Substitutions in a nanobody against a Pedobacter response regulator

The target is a response regulator transcription factor from an unclassified Pedobacter, possibly just one domain of it.

Target sequence: MKRIFVLEKDSDILSIISLILHEEGFVVEGVKTVQELRGLLEKRKPNAILLDVISPYFEEAEFCKSLKSSKISRDIPIIVLSTNNQVKEALAKVCADDVISKPFDLNDLISSVKNQLVA

Starting nanobody, numbered sequentially rather than by an antibody scheme: QVQLVESGGGLVQAGGSLRLSCAVSGRTSDTYAYGWFRQAPGKEREFVAGITPSRGTTYVADSAKGRFTISRDNAKNSVYLQMDSLKPEDTALYYCAAIPRDFRLSGRISDTGLYWGQGTQVTVSS

Predicted starting complex, target first:
Amino acid sequence: MKRIFVLEKDSDILSIISLILHEEGFVVEGVKTVQELRGLLEKRKPNAILLDVISPYFEEAEFCKSLKSSKISRDIPIIVLSTNNQVKEALAKVCADDVISKPFDLNDLISSVKNQLVA
Amino acid sequence: QVQLVESGGGLVQAGGSLRLSCAVSGRTSDTYAYGWFRQAPGKEREFVAGITPSRGTTYVADSAKGRFTISRDNAKNSVYLQMDSLKPEDTALYYCAAIPRDFRLSGRISDTGLYWGQGTQVTVSS
């Protein structure tokens, strides 16, 4: 059973993402802050991480980059969710293995997660 | 399209219980998730609880965890919200919603793309 960590500040969005990914058979652990996500990573390794990133200049973008520089996390696929094309330009090929533009349909999220876990 | 009709709202004293029902009819899909949302006066609509279509996994918002339970009866095409230990803060218009797989998630739940019922009022007195 595959484990997905989700960083999403909006609790309603996090709940909907969690519902849909659980329906697909994933174990989902959702958090609202970078500090909480660090805590999860100290305890266990996920099969993928979803990060909602608002801006390339915010803490979440720096955290994405830091995951790729650490031996314990650099092999974990990272999917970035963002409304901001500057986030896509800044993080694609740097830390994000896929970037999903908001608004997105839930099928696109499911497909991205599955693609990262097959590869 | 899918139609959702809520019932079971009313006036209850703090500490009391209510069970909300959502009758699901019309064009349904076995891929829809279902949820209860609420909107208090002057506030944005917020998620309360949700249930997945196939596995029946449930999620309950932190404000309602341990007090509210969502369930589904496929034979009756109904979704329920059992609300126990009610507080005045739970006073709101409660909506049932269907969440399709092609719902476009943008950051506001009240946006188009969900299928909404008309709502049922819950009022919790002190």

All structures and changes in binding described here are computed predictions, not laboratory measurements.

1. In the binder's CDR2, Ser54 hydrogen-bonds to target Glu23, Thr57 rests on target His22, and Tyr59 lies against target Ser18, Leu19 and His22, hydrogen-bonding to the last. Is a mutant with p.Ser54Arg, p.Thr57Val and p.Tyr59Leu expected to keep, gain or lose binding? It is likely to gain, and becomes the template, the design on which further mutants are built. Arg54 retains a backbone hydrogen bond to Glu23, Val57 stays on His22, and Leu59 shifts to target Ser15. Positive charge near Glu23 may help, but no substitution can be credited individually.

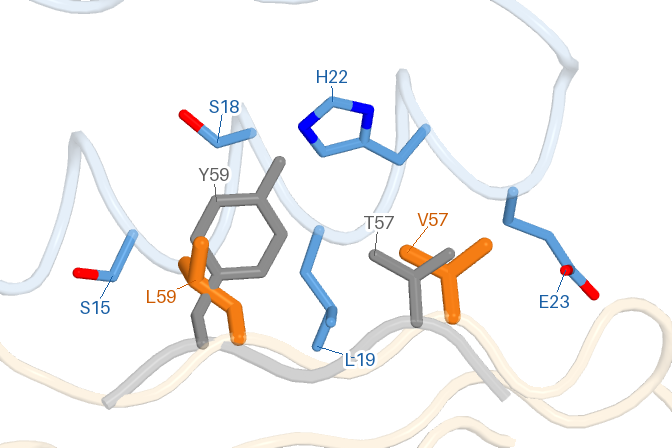
Binder p.Tyr59Leu and p.Thr57Val near target Ser15, Leu19 and His22, with old side chains gray, new ones orange and target residues blue. In every panel, a dashed line is a polar contact in that particular model; the text goes by what most predictions agree on, which may be fewer bonds.

2. Binder Arg55 contacts target Glu23, Val57 covers target His22, and Phe103 in CDR3 leans on target Leu106, sharing a backbone hydrogen bond with it. How would you describe the predicted impact of p.Arg55Asn, p.Val57Glu and p.Phe103Thr? Negative, most likely. All three new residues only graze the target, and binder Thr52 loses its hydrogen bond to Glu23. Reduced nonpolar contact and a more negative CDR2 could both contribute.

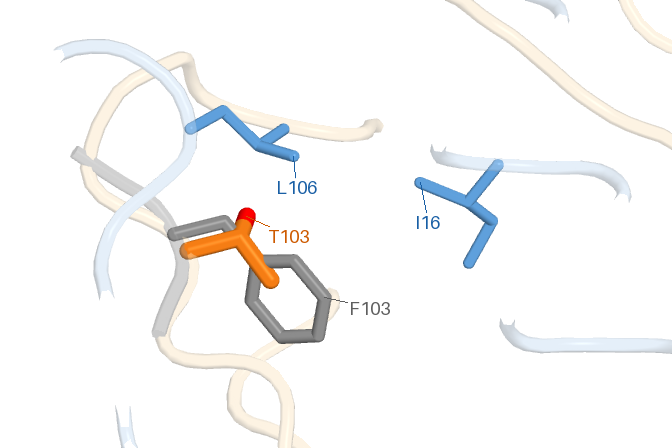
Binder p.Phe103Thr beside target Ile16 and Leu106.

3. Ile109 in the binder's CDR3 sits against target Asp12, Ile13 and Ile16. What is your best estimate: does p.Ile109Val strengthen, weaken or preserve binding? It preserves it, by this estimate, and the template is unchanged. Valine gives up Ile13 but still reaches Asp12 and Ile16, so a slightly smaller branched side chain seems sufficient.

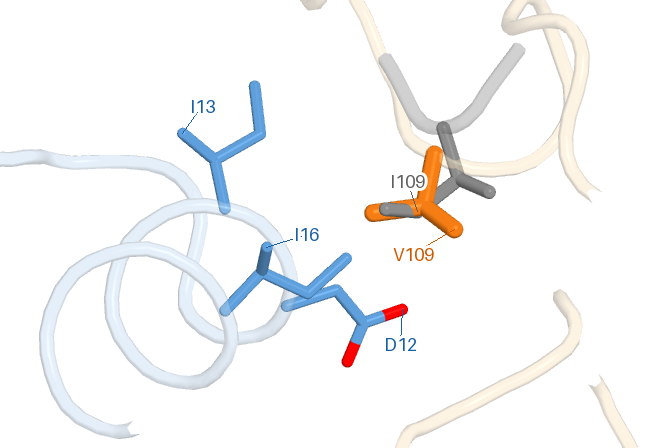
Binder p.Ile109Val beside target Asp12, Ile13 and Ile16.

4. Binder Arg54 hydrogen-bonds to target Glu23 through its backbone. Can the p.Arg54Tyr mutant out-bind the template in the prediction? No, it ties, and arginine stays. Tyrosine keeps the bond and adds contact with Glu23. A backbone bond needs no particular side chain, which may explain the tolerance.

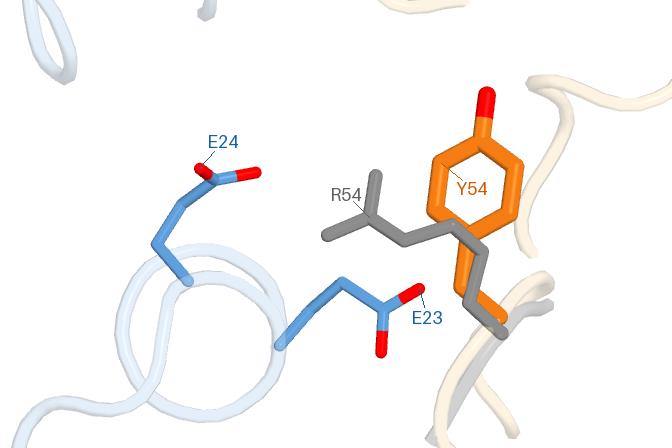
Binder p.Arg54Tyr beside target Glu23 and Glu24.

5. The neighboring binder residue, Arg55, lies against target Glu23 and also makes a backbone hydrogen bond to it. Up, down or flat: where does p.Arg55Asp send predicted binding? Down, and steeply. Those contacts disappear, and aspartate places a negative charge close to the glutamate. Repulsion is the likely cause, compounded by losing arginine's long side chain.

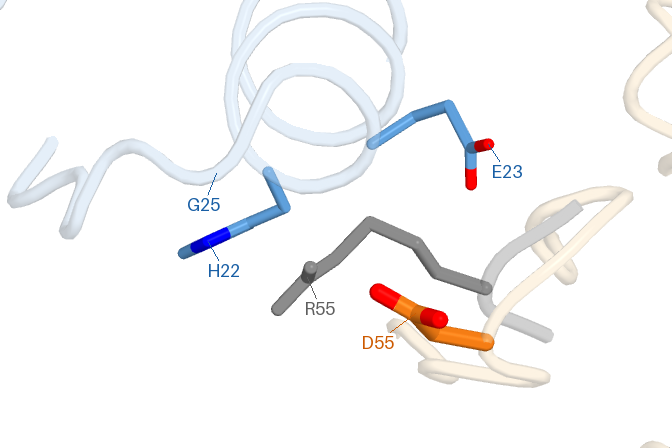
Binder p.Arg55Asp beside target His22, Glu23 and Gly25.

6. Binder Thr52 touches target Leu19 and hydrogen-bonds to Glu23, Arg54 bonds to the same glutamate, and Arg108 in CDR3 brushes target Ile13. Should we expect p.Thr52Asp, p.Arg54Asn and p.Arg108Gln together to keep, gain or lose binding? They are likely to lose a great deal. The complex cannot be modelled reliably, so the new contacts are unknown. Adding an acid near Glu23 while removing two arginines plausibly works against this acidic surface.

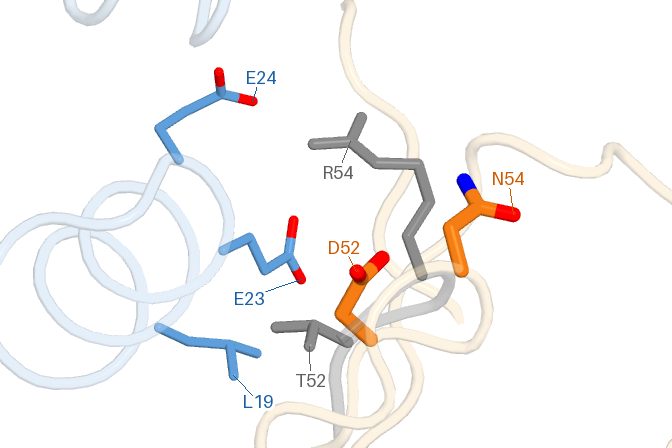
Binder p.Thr52Asp and p.Arg54Asn with target Leu19, Glu23 and Glu24.

7. In the binder's CDR3, Arg101 forms a salt bridge with target Glu24, makes backbone bonds with target Leu106 and Asn107, and touches target Ile110. Asp102 skims target Asp105 and Asn107, while Arg104 lies along target Pro103 and Phe104, bonding to the proline's backbone. What impact on modelled binding do p.Arg101Tyr, p.Asp102Met and p.Arg104Ile have? Strongly negative, most likely. Tyr101 holds only Leu106, Met102 has no lasting contact, and Ile104 makes only glancing ones. Binder Phe103 and Leu105 lose contacts too, suggesting that the loop sits less well without its polar links.

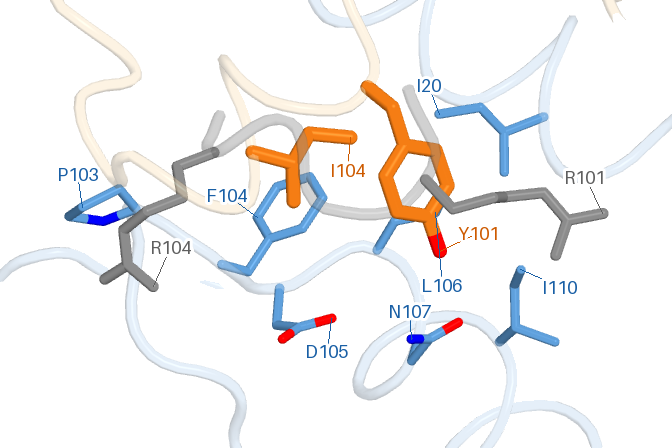
Binder p.Arg101Tyr and p.Arg104Ile near target Pro103, Phe104, Leu106 and Asn107.

8. Ser106 in the binder's CDR3 lightly touches target Ile13, Lys102 and Pro103. Would you estimate that p.Ser106Gly strengthens, weakens or preserves binding? It strengthens it, by this estimate, and this mutant becomes the template. Glycine makes the same faint contacts, so these do not explain the gain. Its greater backbone freedom may let the loop settle more comfortably.

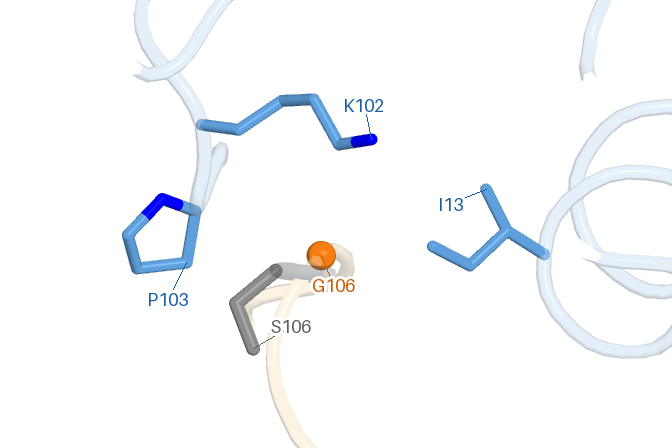
Binder p.Ser106Gly beside target Ile13, Lys102 and Pro103.

9. Binder Leu59 rests on target Ser15, while in CDR3 Gly107 grazes target Pro103 and Ser110 has no consistent contact. Is a mutant with p.Leu59Tyr, p.Gly107Ser and p.Ser110Thr predicted to out-bind the template? No, it falls short. Tyr59 covers target Ser18, Leu19 and His22, Ser107 brushes target Asp10, Ile13, Thr83 and Lys102, and Thr110 stays uninvolved. The interface looks no poorer, so the contacts leave the loss unexplained.

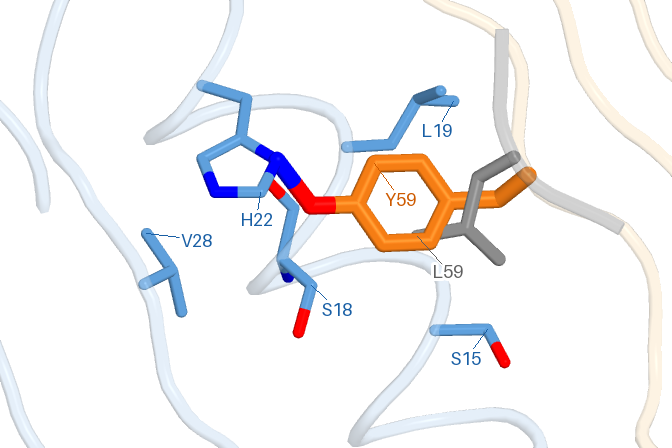
Binder p.Leu59Tyr beside target Ser15, Ser18, Leu19 and His22.

10. Binder Leu59 and Gly107 still meet target Ser15 and Pro103, respectively. Thr31 in CDR1 makes no regular contact, and Ile99 in CDR3 skims target Leu106. Does predicted binding go up, down or stay flat with p.Thr31Ile, p.Leu59Tyr, p.Ile99Leu and p.Gly107Ser? Up, and all four enter the template. Tyr59 spans target Ser15, Ser18, Leu19 and His22, while Ile31, Leu99 and Ser107 touch little or nothing. Elsewhere, binder Tyr32 gains contact with target Ile20 and Leu106, and Arg54 forms a salt bridge with Glu23. Binder Arg101 loses its bridge to Glu24, and Arg54 and Arg55 lose backbone bonds to Glu23. The previous mutant shares Tyr59 and Ser107, so the difference lies with Ile31, Leu99 or keeping Ser110, perhaps through repositioned loops.

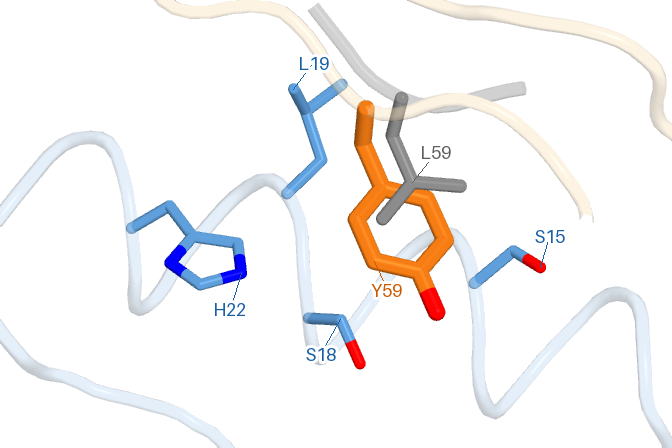
Binder p.Leu59Tyr with target Ser15, Ser18, Leu19 and His22.

11. Binder Gly50 and Ile51 in CDR2 graze target Leu19. Arg54 now pairs with target Glu23 and Glu24, and Arg104 with target Asp105 while lying along Pro103 and Phe104. Are p.Gly50Glu, p.Ile51Thr, p.Arg54Gln and p.Arg104Thr expected to keep, gain or lose binding? A heavy loss is likely. Glu50 reaches target Ser15 and Leu19, but Thr51 drifts out of contact, and Gln54 and Thr104 form no salt bridges. Losing charge pairing in both loops is a plausible cause, though Glu50 may also displace binder Tyr59 from Leu19.

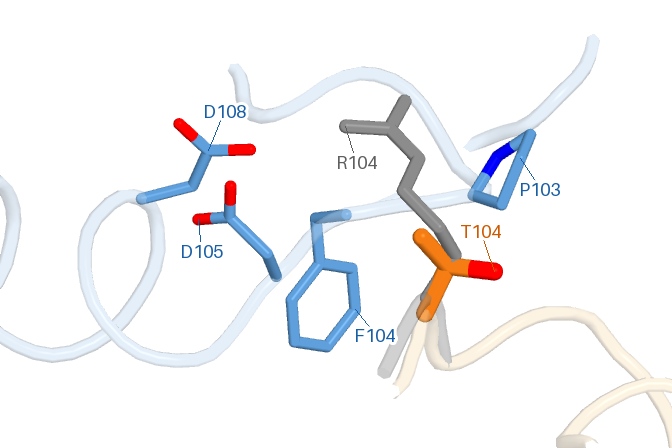
Binder p.Arg104Thr beside target Pro103, Phe104 and Asp105.

12. Binder Thr52 touches target Leu19 and hydrogen-bonds to Glu23. Leu105 nestles among target Ile13, Ile16, Ile17 and Phe104, and Ser107 lightly touches Ile13 and its surroundings. How would you describe the predicted effect of p.Thr52Pro, p.Leu105Ile and p.Ser107Thr? Very negative, most likely. Pro52 loses the hydrogen bond and Leu19, and binder Arg54 loses its bridge to Glu23. Ile105 keeps a backbone bond with Phe104 but misses Ile17, while Thr107 changes little. Proline may distort CDR2, and isoleucine may fit the hydrophobic patch less deeply.

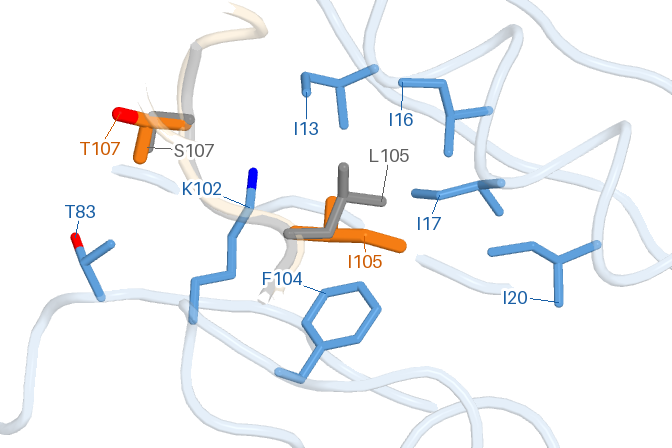
Binder p.Leu105Ile and p.Ser107Thr near target Ile13, Ile16, Ile17, Lys102 and Phe104.

13. Tyr32 in the binder's CDR1 presses against target Ile20, Glu23 and Leu106. By your estimate, does p.Tyr32Ile strengthen, weaken or preserve binding? It is predicted to weaken it. Isoleucine only brushes Ile20 and Leu106, and binder Phe103 also loses Ile20. The ring's reach and breadth seem to matter more than hydrophobicity alone.

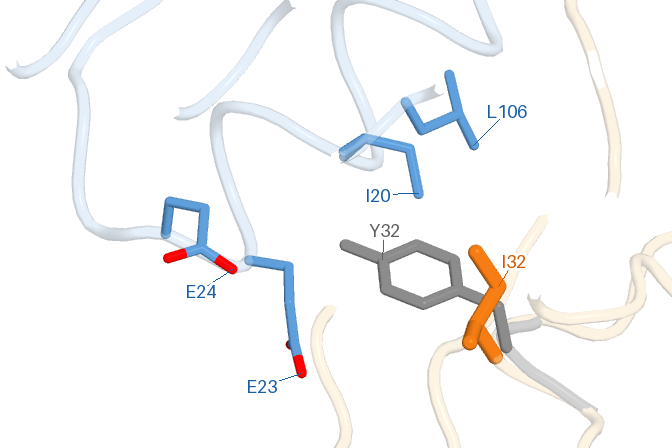
Binder p.Tyr32Ile beside target Ile20, Glu23 and Leu106.

14. Binder Arg101 now has only a faint contact with target Leu106. Is the p.Arg101Phe mutant expected to out-bind the template? No, it ties, and is not carried forward. Phenylalanine settles against Leu106 without evident benefit. With its salt bridge already gone, the arginine probably has little to lose.

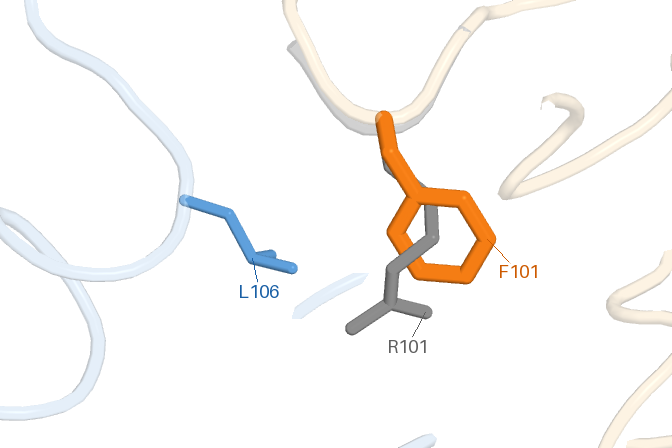
Binder p.Arg101Phe beside target Leu106.

15. Binder Arg108 just reaches target Ile13. Up, down or flat: how does p.Arg108Met affect predicted binding? Flat, so the template stands. Methionine makes the same marginal contact, suggesting that charge matters little at this position.

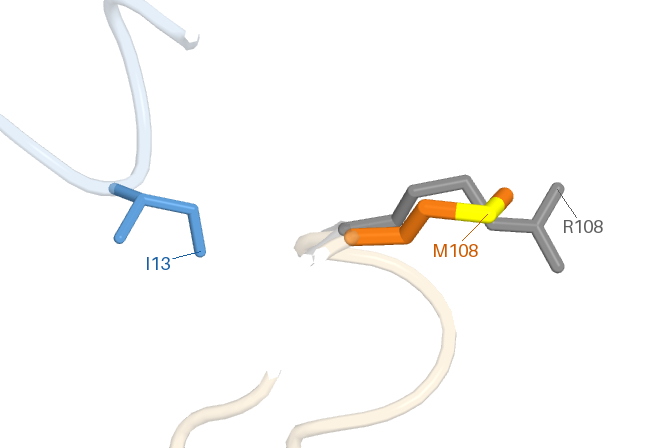
Binder p.Arg108Met beside target Ile13.

The best design is mutant 10, predicted to bind far better than the starting nanobody, with a confidently modelled interface. It carries p.Thr31Ile, p.Ser54Arg, p.Thr57Val, p.Ile99Leu, p.Ser106Gly and p.Gly107Ser, with position 59 back to tyrosine.

Final sequence: QVQLVESGGGLVQAGGSLRLSCAVSGRTSDIYAYGWFRQAPGKEREFVAGITPRRGVTYVADSAKGRFTISRDNAKNSVYLQMDSLKPEDTALYYCAALPRDFRLGSRISDTGLYWGQGTQVTVSS

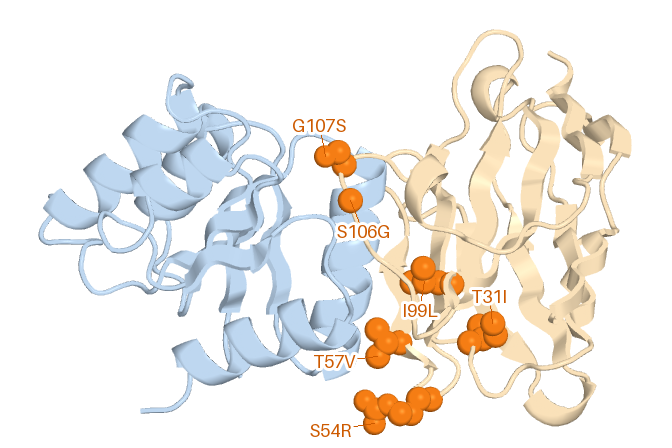
The whole final complex, with the target pale blue, the binder pale orange and side chains that differ from the start shown as orange spheres.

The predictions favor a binder that covers the target's hydrophobic patch and complements the acids around it. Binder Leu105 fits among target Ile13, Ile16, Ile17 and Phe104, while aromatic Tyr32 and Phe103 cover target Ile20 and Leu106. Of these three, only Tyr32 is tested alone. Along the target helix, binder Phe47 meets Asp12 and Ser15, Tyr59 spans Ser15 to His22, and Val57 rests on His22.

Around target Glu23 and Glu24, the models favor binder Thr52 as a hydrogen-bond partner and arginines at 54 and 55, although tyrosine serves at 54 in an earlier template. Binder Arg104 supplies the charge opposite target Asp105. Glycine is preferred to serine at binder position 106, where it finally makes a backbone bond to target Lys102. Binder positions 101, 108 and 109 tolerate the single nonpolar replacements tried. The clearest things to avoid are an acid at binder position 55 and trading the ring at 32 for a shorter side chain. Combinations that replace binder Thr52 or Arg104 also consistently fare badly in the predictions.